A binder to this site on the SirB1 N-terminal domain-containing protein from unclassified Candidatus Rokubacteria faces a mixed chemical problem. It has to cover a surface rich in valine, leucine and methionine while accommodating charged arginines and loop backbone groups, which need hydrogen-bond partners once water is displaced.

Target sequence: MLVRRLGIPITLSVVTMEVGRRVGLAVEGVGLPAHFVVAAAVDGAQVVMDPFGGGRAIDRSEAEAIVARAAGRPVKLTDAHFAKATRAEIVTRMLNNLKGIYAHRRQWEKALAVIDRLLVIEEGDADLLRERASALVRLRRKTAPLN

Starting design, a 66-residue minibinder with three helices: MSRSSSRSSLEMLQEVARFLPNAASRRNPEEFRRSVFQLLEFFGEDGDDDDDSEEIIELLAEQFEQ

Computed backbone of the complex, before any changes:
């Protein structure tokens, strides 16, 4: 359910990043504590923008206020917090959201497909392997060998 | 237009980001998904990294369906 809290912010951020790429602007994801935003390099400076907040440019102080509200405690942000989120990290967040949804809805075929995609990124992850085995058991109770 | 292009692209991107949350809240998921993909096709460029773009677009479609 934590993943569902971030589903809309990361979704809007990803659309923003993809449009940015297509118009030739380097837009990166920025994974803040309990929140997700984007940053663009404009004239050698980073401009941080919150697509969930209507695309408003925010400074460090505003970002700290947003994070503090979301985390329920004061958080001092450092340059490390504004590091570029990797593609793998973004895809992992989106896949974890879908995994939670499909498991909650008992859509085990879709949950298994998502778990397999996560294992490509997080090879050998013990928790994912256990979840995969559990999903297979639940799926096999209902499927004929032809499927 | 090379020096001002980054600033113009940022302004256009902010306009897109300003309206996305409202459109998402008012449309059915399929209409919103279609609008997003039309937007991405409109801004497409030659030589896209096909596995990167396709995976993210597919994930967006799945997220919007939920």
């Amino acid at each position: 359910m934590l993943v569902r809290r971030l589903g809309i912010p990361i979704t809007l951020s990803v659309v923003t990043m993809e449009v940015g790429r297509r118009v030739g602007l380097a837009v990166e994801g920025v994974g803040l504590p309990a929140h997700f935003v984007v940053a663009a390099a404009v004239d050698g400076a980073q401009v941080v923008m919150d697509p969930f907040g209507g695309g408003r440019a925010i400074d460090r102080s505003e970002a700290e206020a947003i994070v503090a509200r979301a985390a329920g405690r004061p958080v001092k942000l450092t340059d490390a917090h504004f590091a570029k989120a990797t593609r793998a990290e973004i895809v992992t967040r989106m896949l974890n959201n879908l995994k939670g949804i499909y498991a909650h809805r008992r859509q085990w075929e879709k949950a298994l497909a998502v778990i397999d995609r996560l294992l490509v990124i997080e090879e050998g992850d013990a928790d994912l392997l256990r979840e995969r085995a559990s999903a297979l058991v639940r799926l096999r109770r209902k499927t004929a060998p032809l499927n | 237009m090379s020096r001002s292009s980054s600033r113009s692209s940022l302004e256009m991107l902010q306009e897109v980001a300003r309206f996305l949350p409202n459109a998402a809240s008012r449309r059915n998921p399929e209409e919103f998904r279609r609008s997003v993909f039309q937007l991405l096709e409109f801004f497409g460029e030659d030589g896209d990294d096909d596995d990167d773009s396709e995976e993210i677009i597919e994930l967006l479609a799945e997220q919007f369906e939920q």

All structures and binding outcomes here are computed predictions, and none comes from an assay. Each variant is made from, and compared with, the best design so far, called the incumbent.

## Variant 1: L59F

Binder Leu59, in helix 3, rests against target Val91, Met94 and Leu95. With L59F, the design is predicted to bind worse. No reliable pose emerges, but the rigid aromatic ring may fit this patch less well than leucine does.

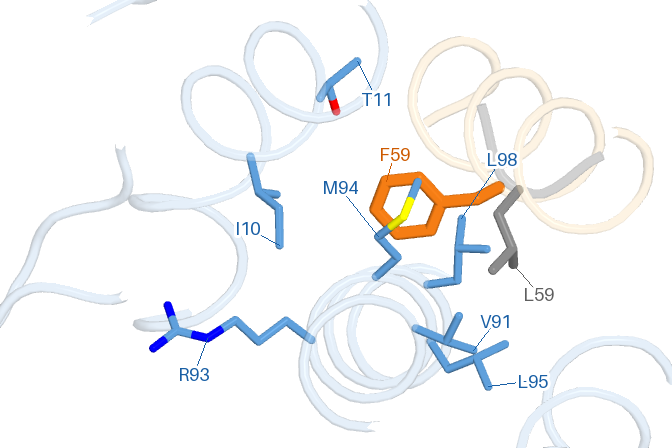
L59F laid onto the earlier design's pose near target Val91, Met94 and Leu95, with the old side chain gray, the new one orange and target residues blue. Dashes in these pictures mark polar contacts in a single prediction; the text follows the consensus of the predictions, so the two can differ.

## Variant 2: L13F

L13F replaces a helix 1 leucine that contacts target Thr16, Val19, Gly20 and Met49. The modelled interaction gets weaker. The binder's placement is uncertain; possibly a ring is too bulky to lie so close to the target helix.

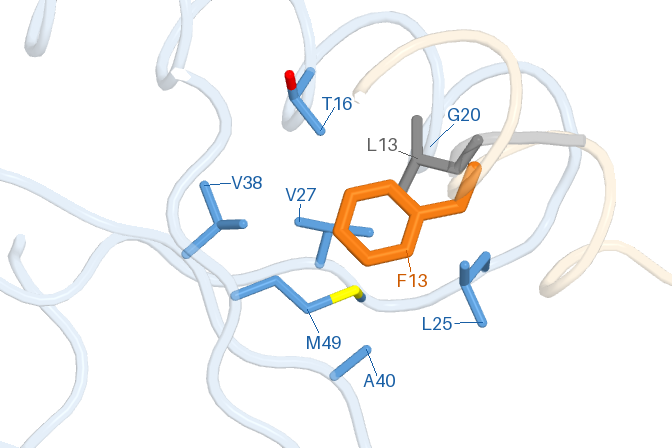
L13F beside target Thr16, Gly20 and Met49.

## Variant 3: L10K, L40S, L60W

These mutations replace a leucine in each binder helix. Leu10 touches target Leu25, Val42 and Val47; Leu40 meets target Glu18 and Arg22; Leu60 covers target Thr11, Val14 and Val15. The predicted effect is negative. The complex cannot be modelled reliably, and either lost nonpolar packing or tryptophan's bulk could be responsible.

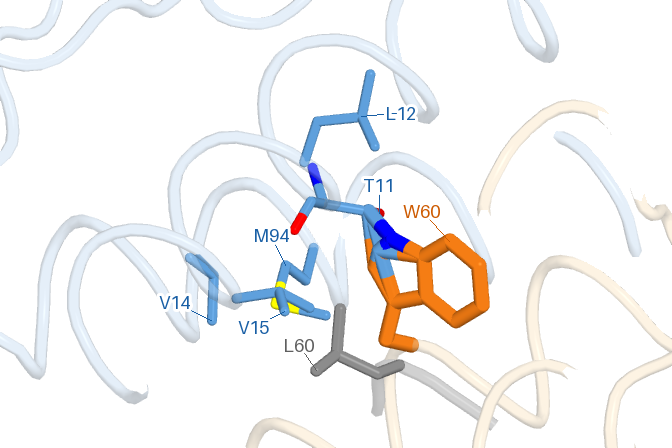
L60W near target Thr11, Val14 and Val15.

## Variant 4: A17G

A17G removes a helix 1 methyl group that only grazes target Thr16, Pro51, Gly54 and Gly55. Predicted binding is about the same, and the starting design remains the incumbent. The methyl seems to contribute little in this background, although the variant's pose is uncertain.

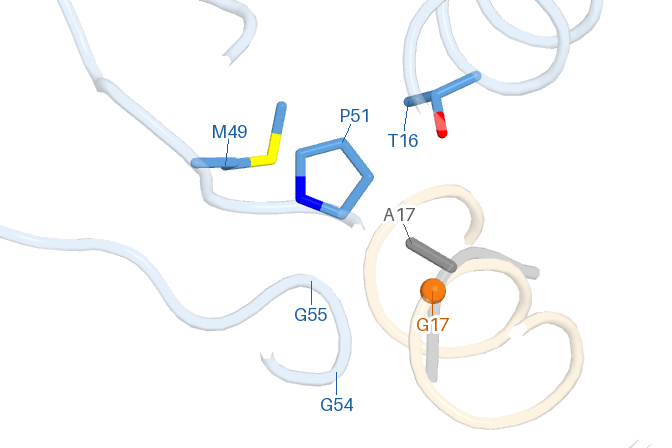
A17G near target Thr16, Pro51 and Gly54.

## Variant 5: S9K

Binder Ser9, in helix 1, hydrogen-bonds to the backbone of target Val23 and touches target Leu25. The S9K variant is predicted to bind far better and becomes the incumbent.

Lysine bonds to the backbones of target Val23 and Gly24 while lying against Val23 and Leu25. Its long hydrocarbon stem probably covers nonpolar surface as its amine reaches carbonyls exposed at the end of the target helix. Elsewhere, binder Ala17 gains contact with target Pro51, while binder Leu10 loses target Leu25.

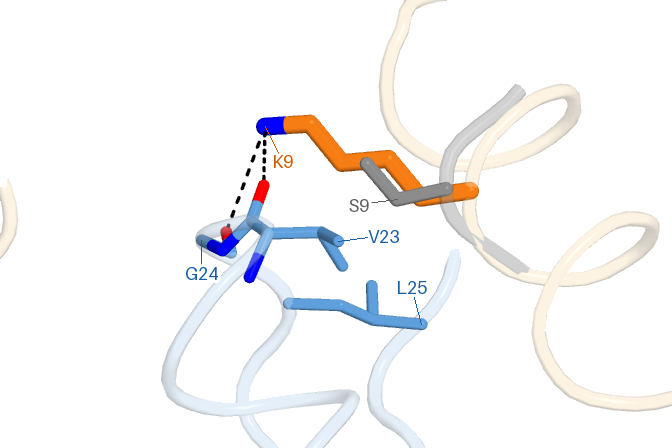
S9K beside target Val23, Gly24 and Leu25.

## Variant 6: R18K, F32Y, L59R

Binder Arg18 (helix 1) and Phe32 (helix 2) brush target Gly54 and Leu12, respectively, whereas binder Leu59 sits against target Val91, Met94 and Leu95. The mutations make the modelled interaction much weaker. No dependable pose results. Placing a charge on the nonpolar patch under position 59 is a plausible cause, though it is not tested alone.

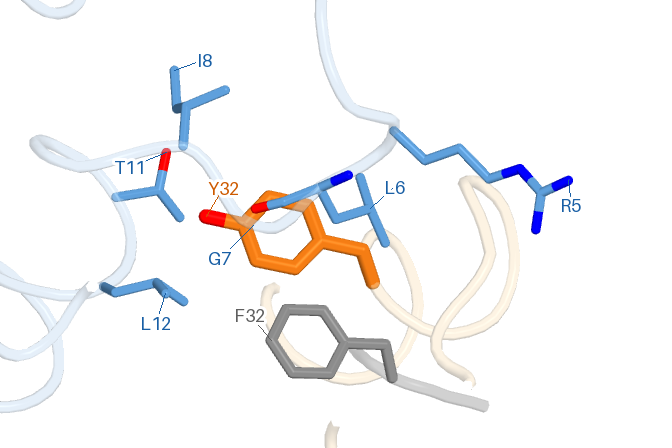
F32Y laid onto the earlier design's pose near target Leu6, Thr11 and Leu12.

## Variant 7: P21R

P21R replaces a helix 1 proline that contacts target Leu12. The predicted effect is strongly positive, and the mutation joins S9K in the incumbent.

Arginine keeps that contact, extends over target Phe52 and Gly54, and hydrogen-bonds to the Phe52 backbone. As at position 9, a long hydrogen-bond donor appears to suit exposed target backbone. Removing proline may also relieve strain in the binder helix.

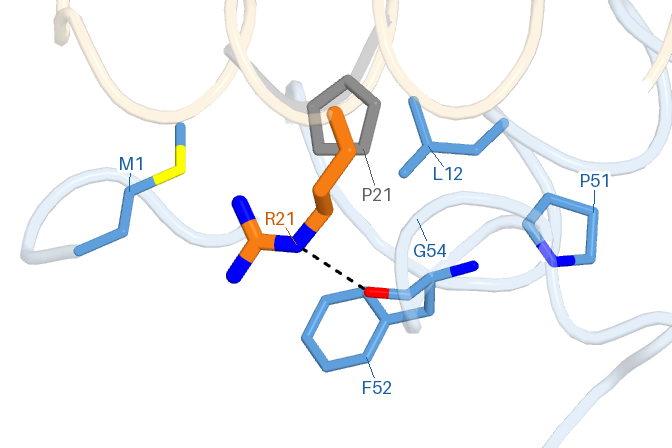
P21R beside target Leu12, Phe52 and Gly54.

## Variant 8: R18H, F32A, E62M

Binder Arg18 grazes target Gly54, and binder Phe32 now contacts target Leu6 and Leu12. Helix 3 residue Glu62 touches target Leu98 and hydrogen-bonds to target Tyr102. The variant is predicted to bind worse. His18 remains peripheral, Ala32 gives up the ring's packing, and Met62 retains only target Leu98. Reduced coverage may explain the decline, but the mutations cannot be separated.

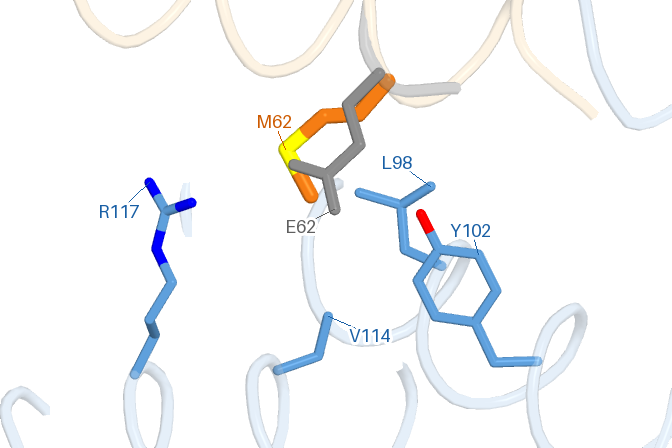
E62M near target Leu98, Tyr102 and Arg117.

## Variant 9: F64L

Binder Phe64, late in helix 3, lies against target Leu6 and Thr11. F64L leaves predicted binding essentially unchanged and is not adopted here. Leucine only skims target Thr11, suggesting that the ring's contacts are dispensable.

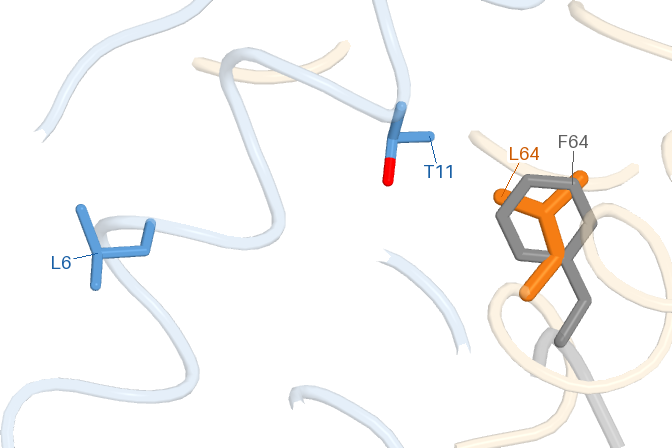
F64L beside target Leu6 and Thr11.

## Variant 10: R7S, R21E, D49W

In binder helix 1, Arg7 touches target Val42, and Arg21 engages target Leu12, Phe52 and Gly54. Binder loop residue Asp49 has no consistent partner. With these mutations, the modelled interaction gets weaker.

Ser7 makes little contact, and Trp49 reaches target Arg22. Glu21 bonds to the target Gly54 backbone but loses Leu12 and Phe52. Given the predicted gain from P21R, losing that arginine probably contributes.

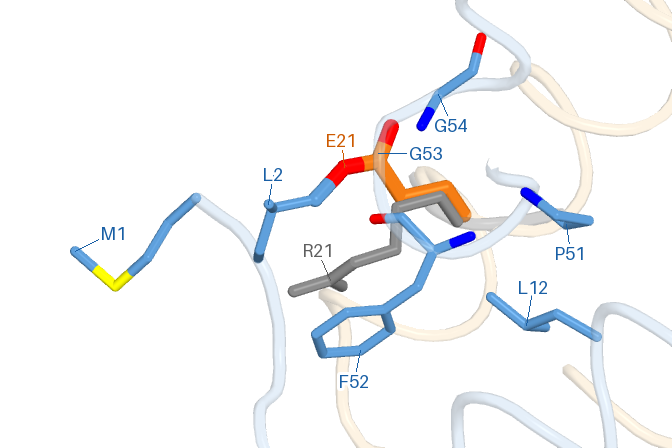
R21E near target Leu12, Phe52 and Gly54.

## Variant 11: S25W

S25W replaces a helix 1 serine with no lasting target contact. The predicted effect is negative. Tryptophan finds no stable partner either, so local contacts do not explain the result, although distant binder Phe64 loses its packing against target Leu6 and Thr11.

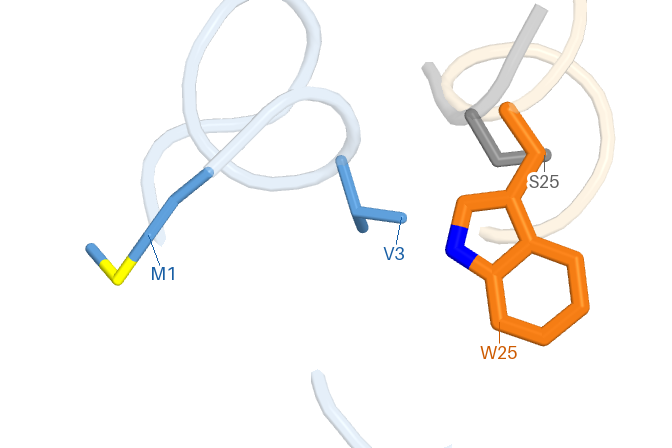
S25W with target Met1 and Val3.

## Variant 12: Q66I

The binder's terminal Gln66 contacts target Ile101 and Tyr102, and its backbone bonds to target Arg105. Q66I is predicted to be roughly neutral, so the incumbent stands. Isoleucine preserves these interactions and also leans on target Arg105, suggesting that the glutamine amide is not essential.

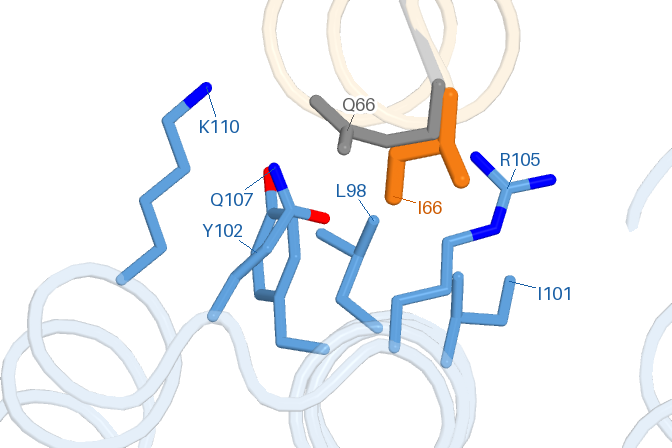
Q66I beside target Ile101, Tyr102 and Arg105.

## Variant 13: E62A

E62A shortens the helix 3 glutamate that touches target Leu98 and bonds to target Tyr102. The modelled interaction holds about steady, and the incumbent keeps glutamate. Alanine retains only the Leu98 contact, so the hydrogen bond appears to be worth little. Its loss is therefore unlikely to explain variant 8 alone.

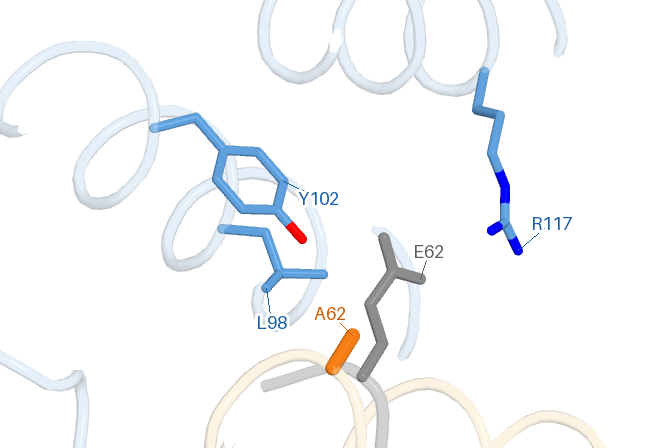
E62A near target Leu98 and Tyr102.

## Variant 14: E55Q

Binder Glu55, in helix 3, forms a salt bridge with target Arg87. E55Q makes no appreciable difference to predicted binding and is not retained. Glutamine hydrogen-bonds to the same arginine and touches target Val91, while binder Glu62 pairs with target Arg117. These interactions may offset the lost bridge.

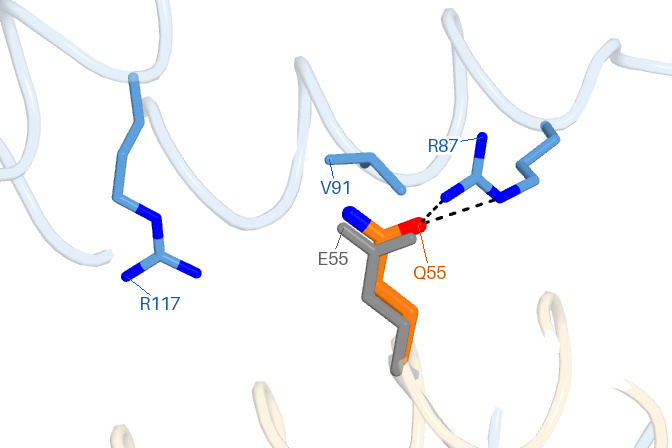
E55Q beside target Arg87, Val91 and Arg117.

## Variant 15: V36L, E45M, L59P

Binder Val36, in helix 2, contacts target Val15; binder loop residue Glu45 grazes target Arg21 and Arg22; binder Leu59 covers target Val91 and Met94. The variant is predicted to bind far worse.

Leu36 keeps its partner and Met45 meets target Arg22, but Pro59 merely brushes target Leu98. Proline is the likeliest cause, since it vacates the nonpolar patch and can distort a helix, though the other mutations may contribute.

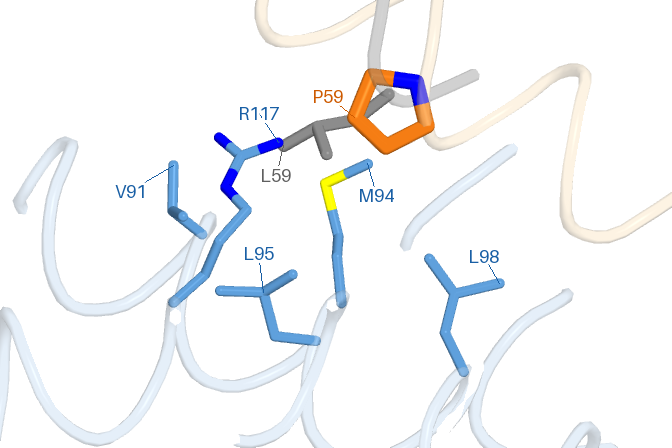
L59P near target Val91, Met94 and Leu98.

## Variant 16: P29R, E62S, Q63F

Binder Pro29, in helix 2, touches target Leu6. In helix 3, Glu62 engages target Leu98 and Tyr102, while Gln63 hydrogen-bonds to target Thr11, Asn97 and the Arg5 backbone. Together the mutations have a negative predicted effect.

Ser62 still bonds to target Tyr102, and Phe63 rests against target Gly7, Met94, Asn97 and Leu98. Arg29 lies near target Arg105, so charge repulsion is one possible cause; a poorly fitting ring at position 63 is another.

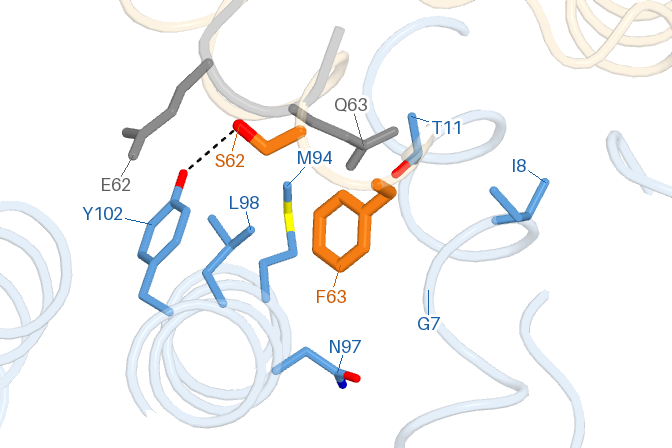
Q63F and E62S near target Met94, Asn97, Leu98 and Tyr102, with the old binder laid onto the new pose.

## Variant 17: R7E, R27T, E45G

Binder Arg7 contacts target Val42. In the binder's loops, Arg27 skims target Met1, and Glu45 skims target Arg21 and Arg22. Predicted binding is comparable after the mutations, and the incumbent stays. Glu7 still touches target Val42 despite the like charge of nearby Asp43, while Thr27 and Gly45 have no persistent contacts. These positions appear tolerant.

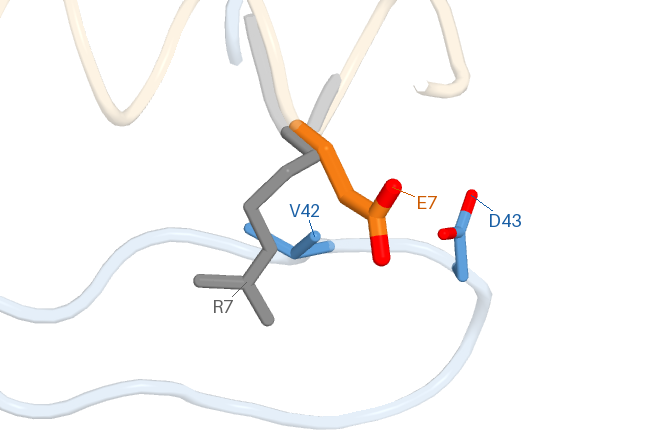
R7E beside target Val42 and Asp43.

## Variant 18: L40R

Binder Leu40, in helix 2, lies against target Glu18 and Arg22, and its backbone bonds to the latter. With L40R, the modelled interaction gets much weaker.

Arginine keeps those contacts and forms a salt bridge with target Glu18, but also brings its charge close to target Arg22. Binder Met12 and Leu39 lose target Val23 and Val19, respectively. Repulsion and disturbed packing probably outweigh the new bridge.

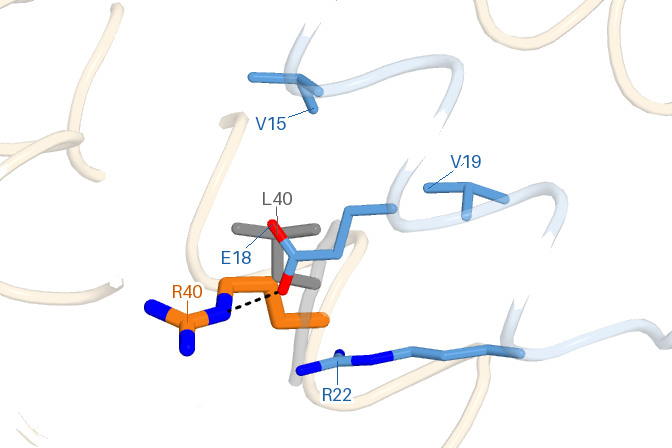
L40R near target Glu18, Val19 and Arg22.

## Variant 19: F32M, Q63M, F64L

Binder Phe32 contacts target Leu6 and Leu12, and binder Phe64 contacts target Leu6 and Thr11. Binder Gln63 bonds to target Thr11, Asn97 and the Arg5 backbone. The variant is predicted to bind better and becomes the incumbent.

Met32 and Leu64 make only glancing contact, while Met63 trades hydrogen bonds for packing against target Met94, Asn97 and Leu98. Binder Leu59 also regains target Leu95. Flexible, nonpolar methionine plausibly suits this surface. F64L alone is about neutral in the predictions, but neither methionine is tested separately, so the gain belongs to the combination.

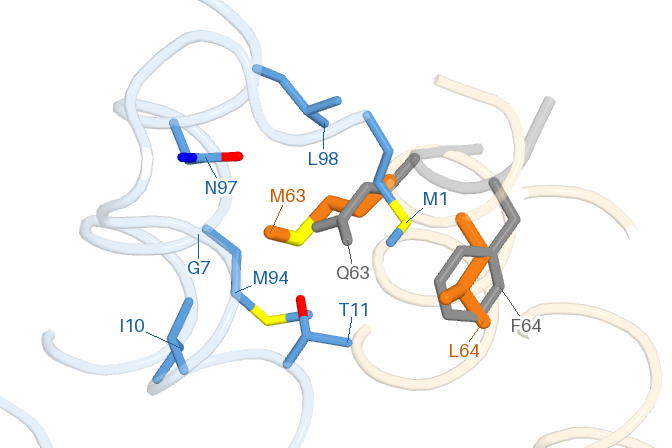
Q63M and F64L near target Thr11, Met94, Asn97 and Leu98.

## The resulting design

The best design overall is variant 19, which carries S9K, P21R, F32M, Q63M and F64L. It has a confidently modelled interface and is predicted to bind far better than the starting design.

Final sequence: MSRSSSRSKLEMLQEVARFLRNAASRRNPEEMRRSVFQLLEFFGEDGDDDDDSEEIIELLAEMLEQ

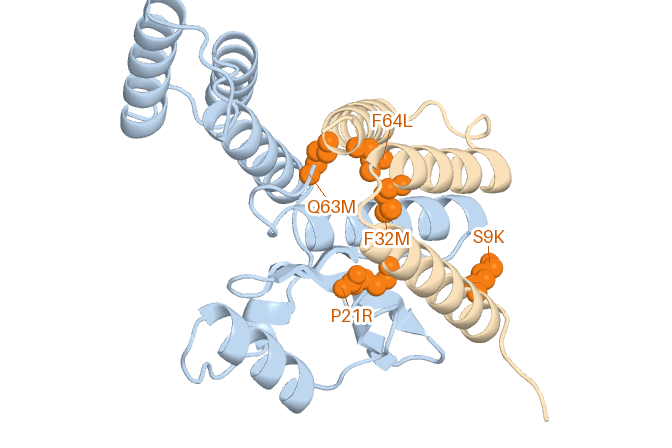
The final complex, with the target pale blue, the binder pale orange and side chains that differ from the start as orange spheres.

## What the predictions favor

The largest predicted gains come from long, basic side chains that combine packing with hydrogen bonds to target backbone: binder Lys9 at target Val23 and Gly24, and binder Arg21 at target Phe52.

The predictions also favor keeping leucine at binder position 13, against target Val19 and Gly20; at 40, against target Glu18 and Arg22; and at 59, against target Val91, Met94 and Leu95. Binder Leu10, Leu60 and Met63 extend the nonpolar interface, although their support comes from combined mutations. Binder positions 55, 62, 64 and 66 each tolerate the single substitution tried.

The changes to avoid are phenylalanine at binder positions 13 and 59, tryptophan at 25, and arginine at 40, despite its salt bridge. The combined variants also argue against arginine or proline at 59 and glutamate at 21.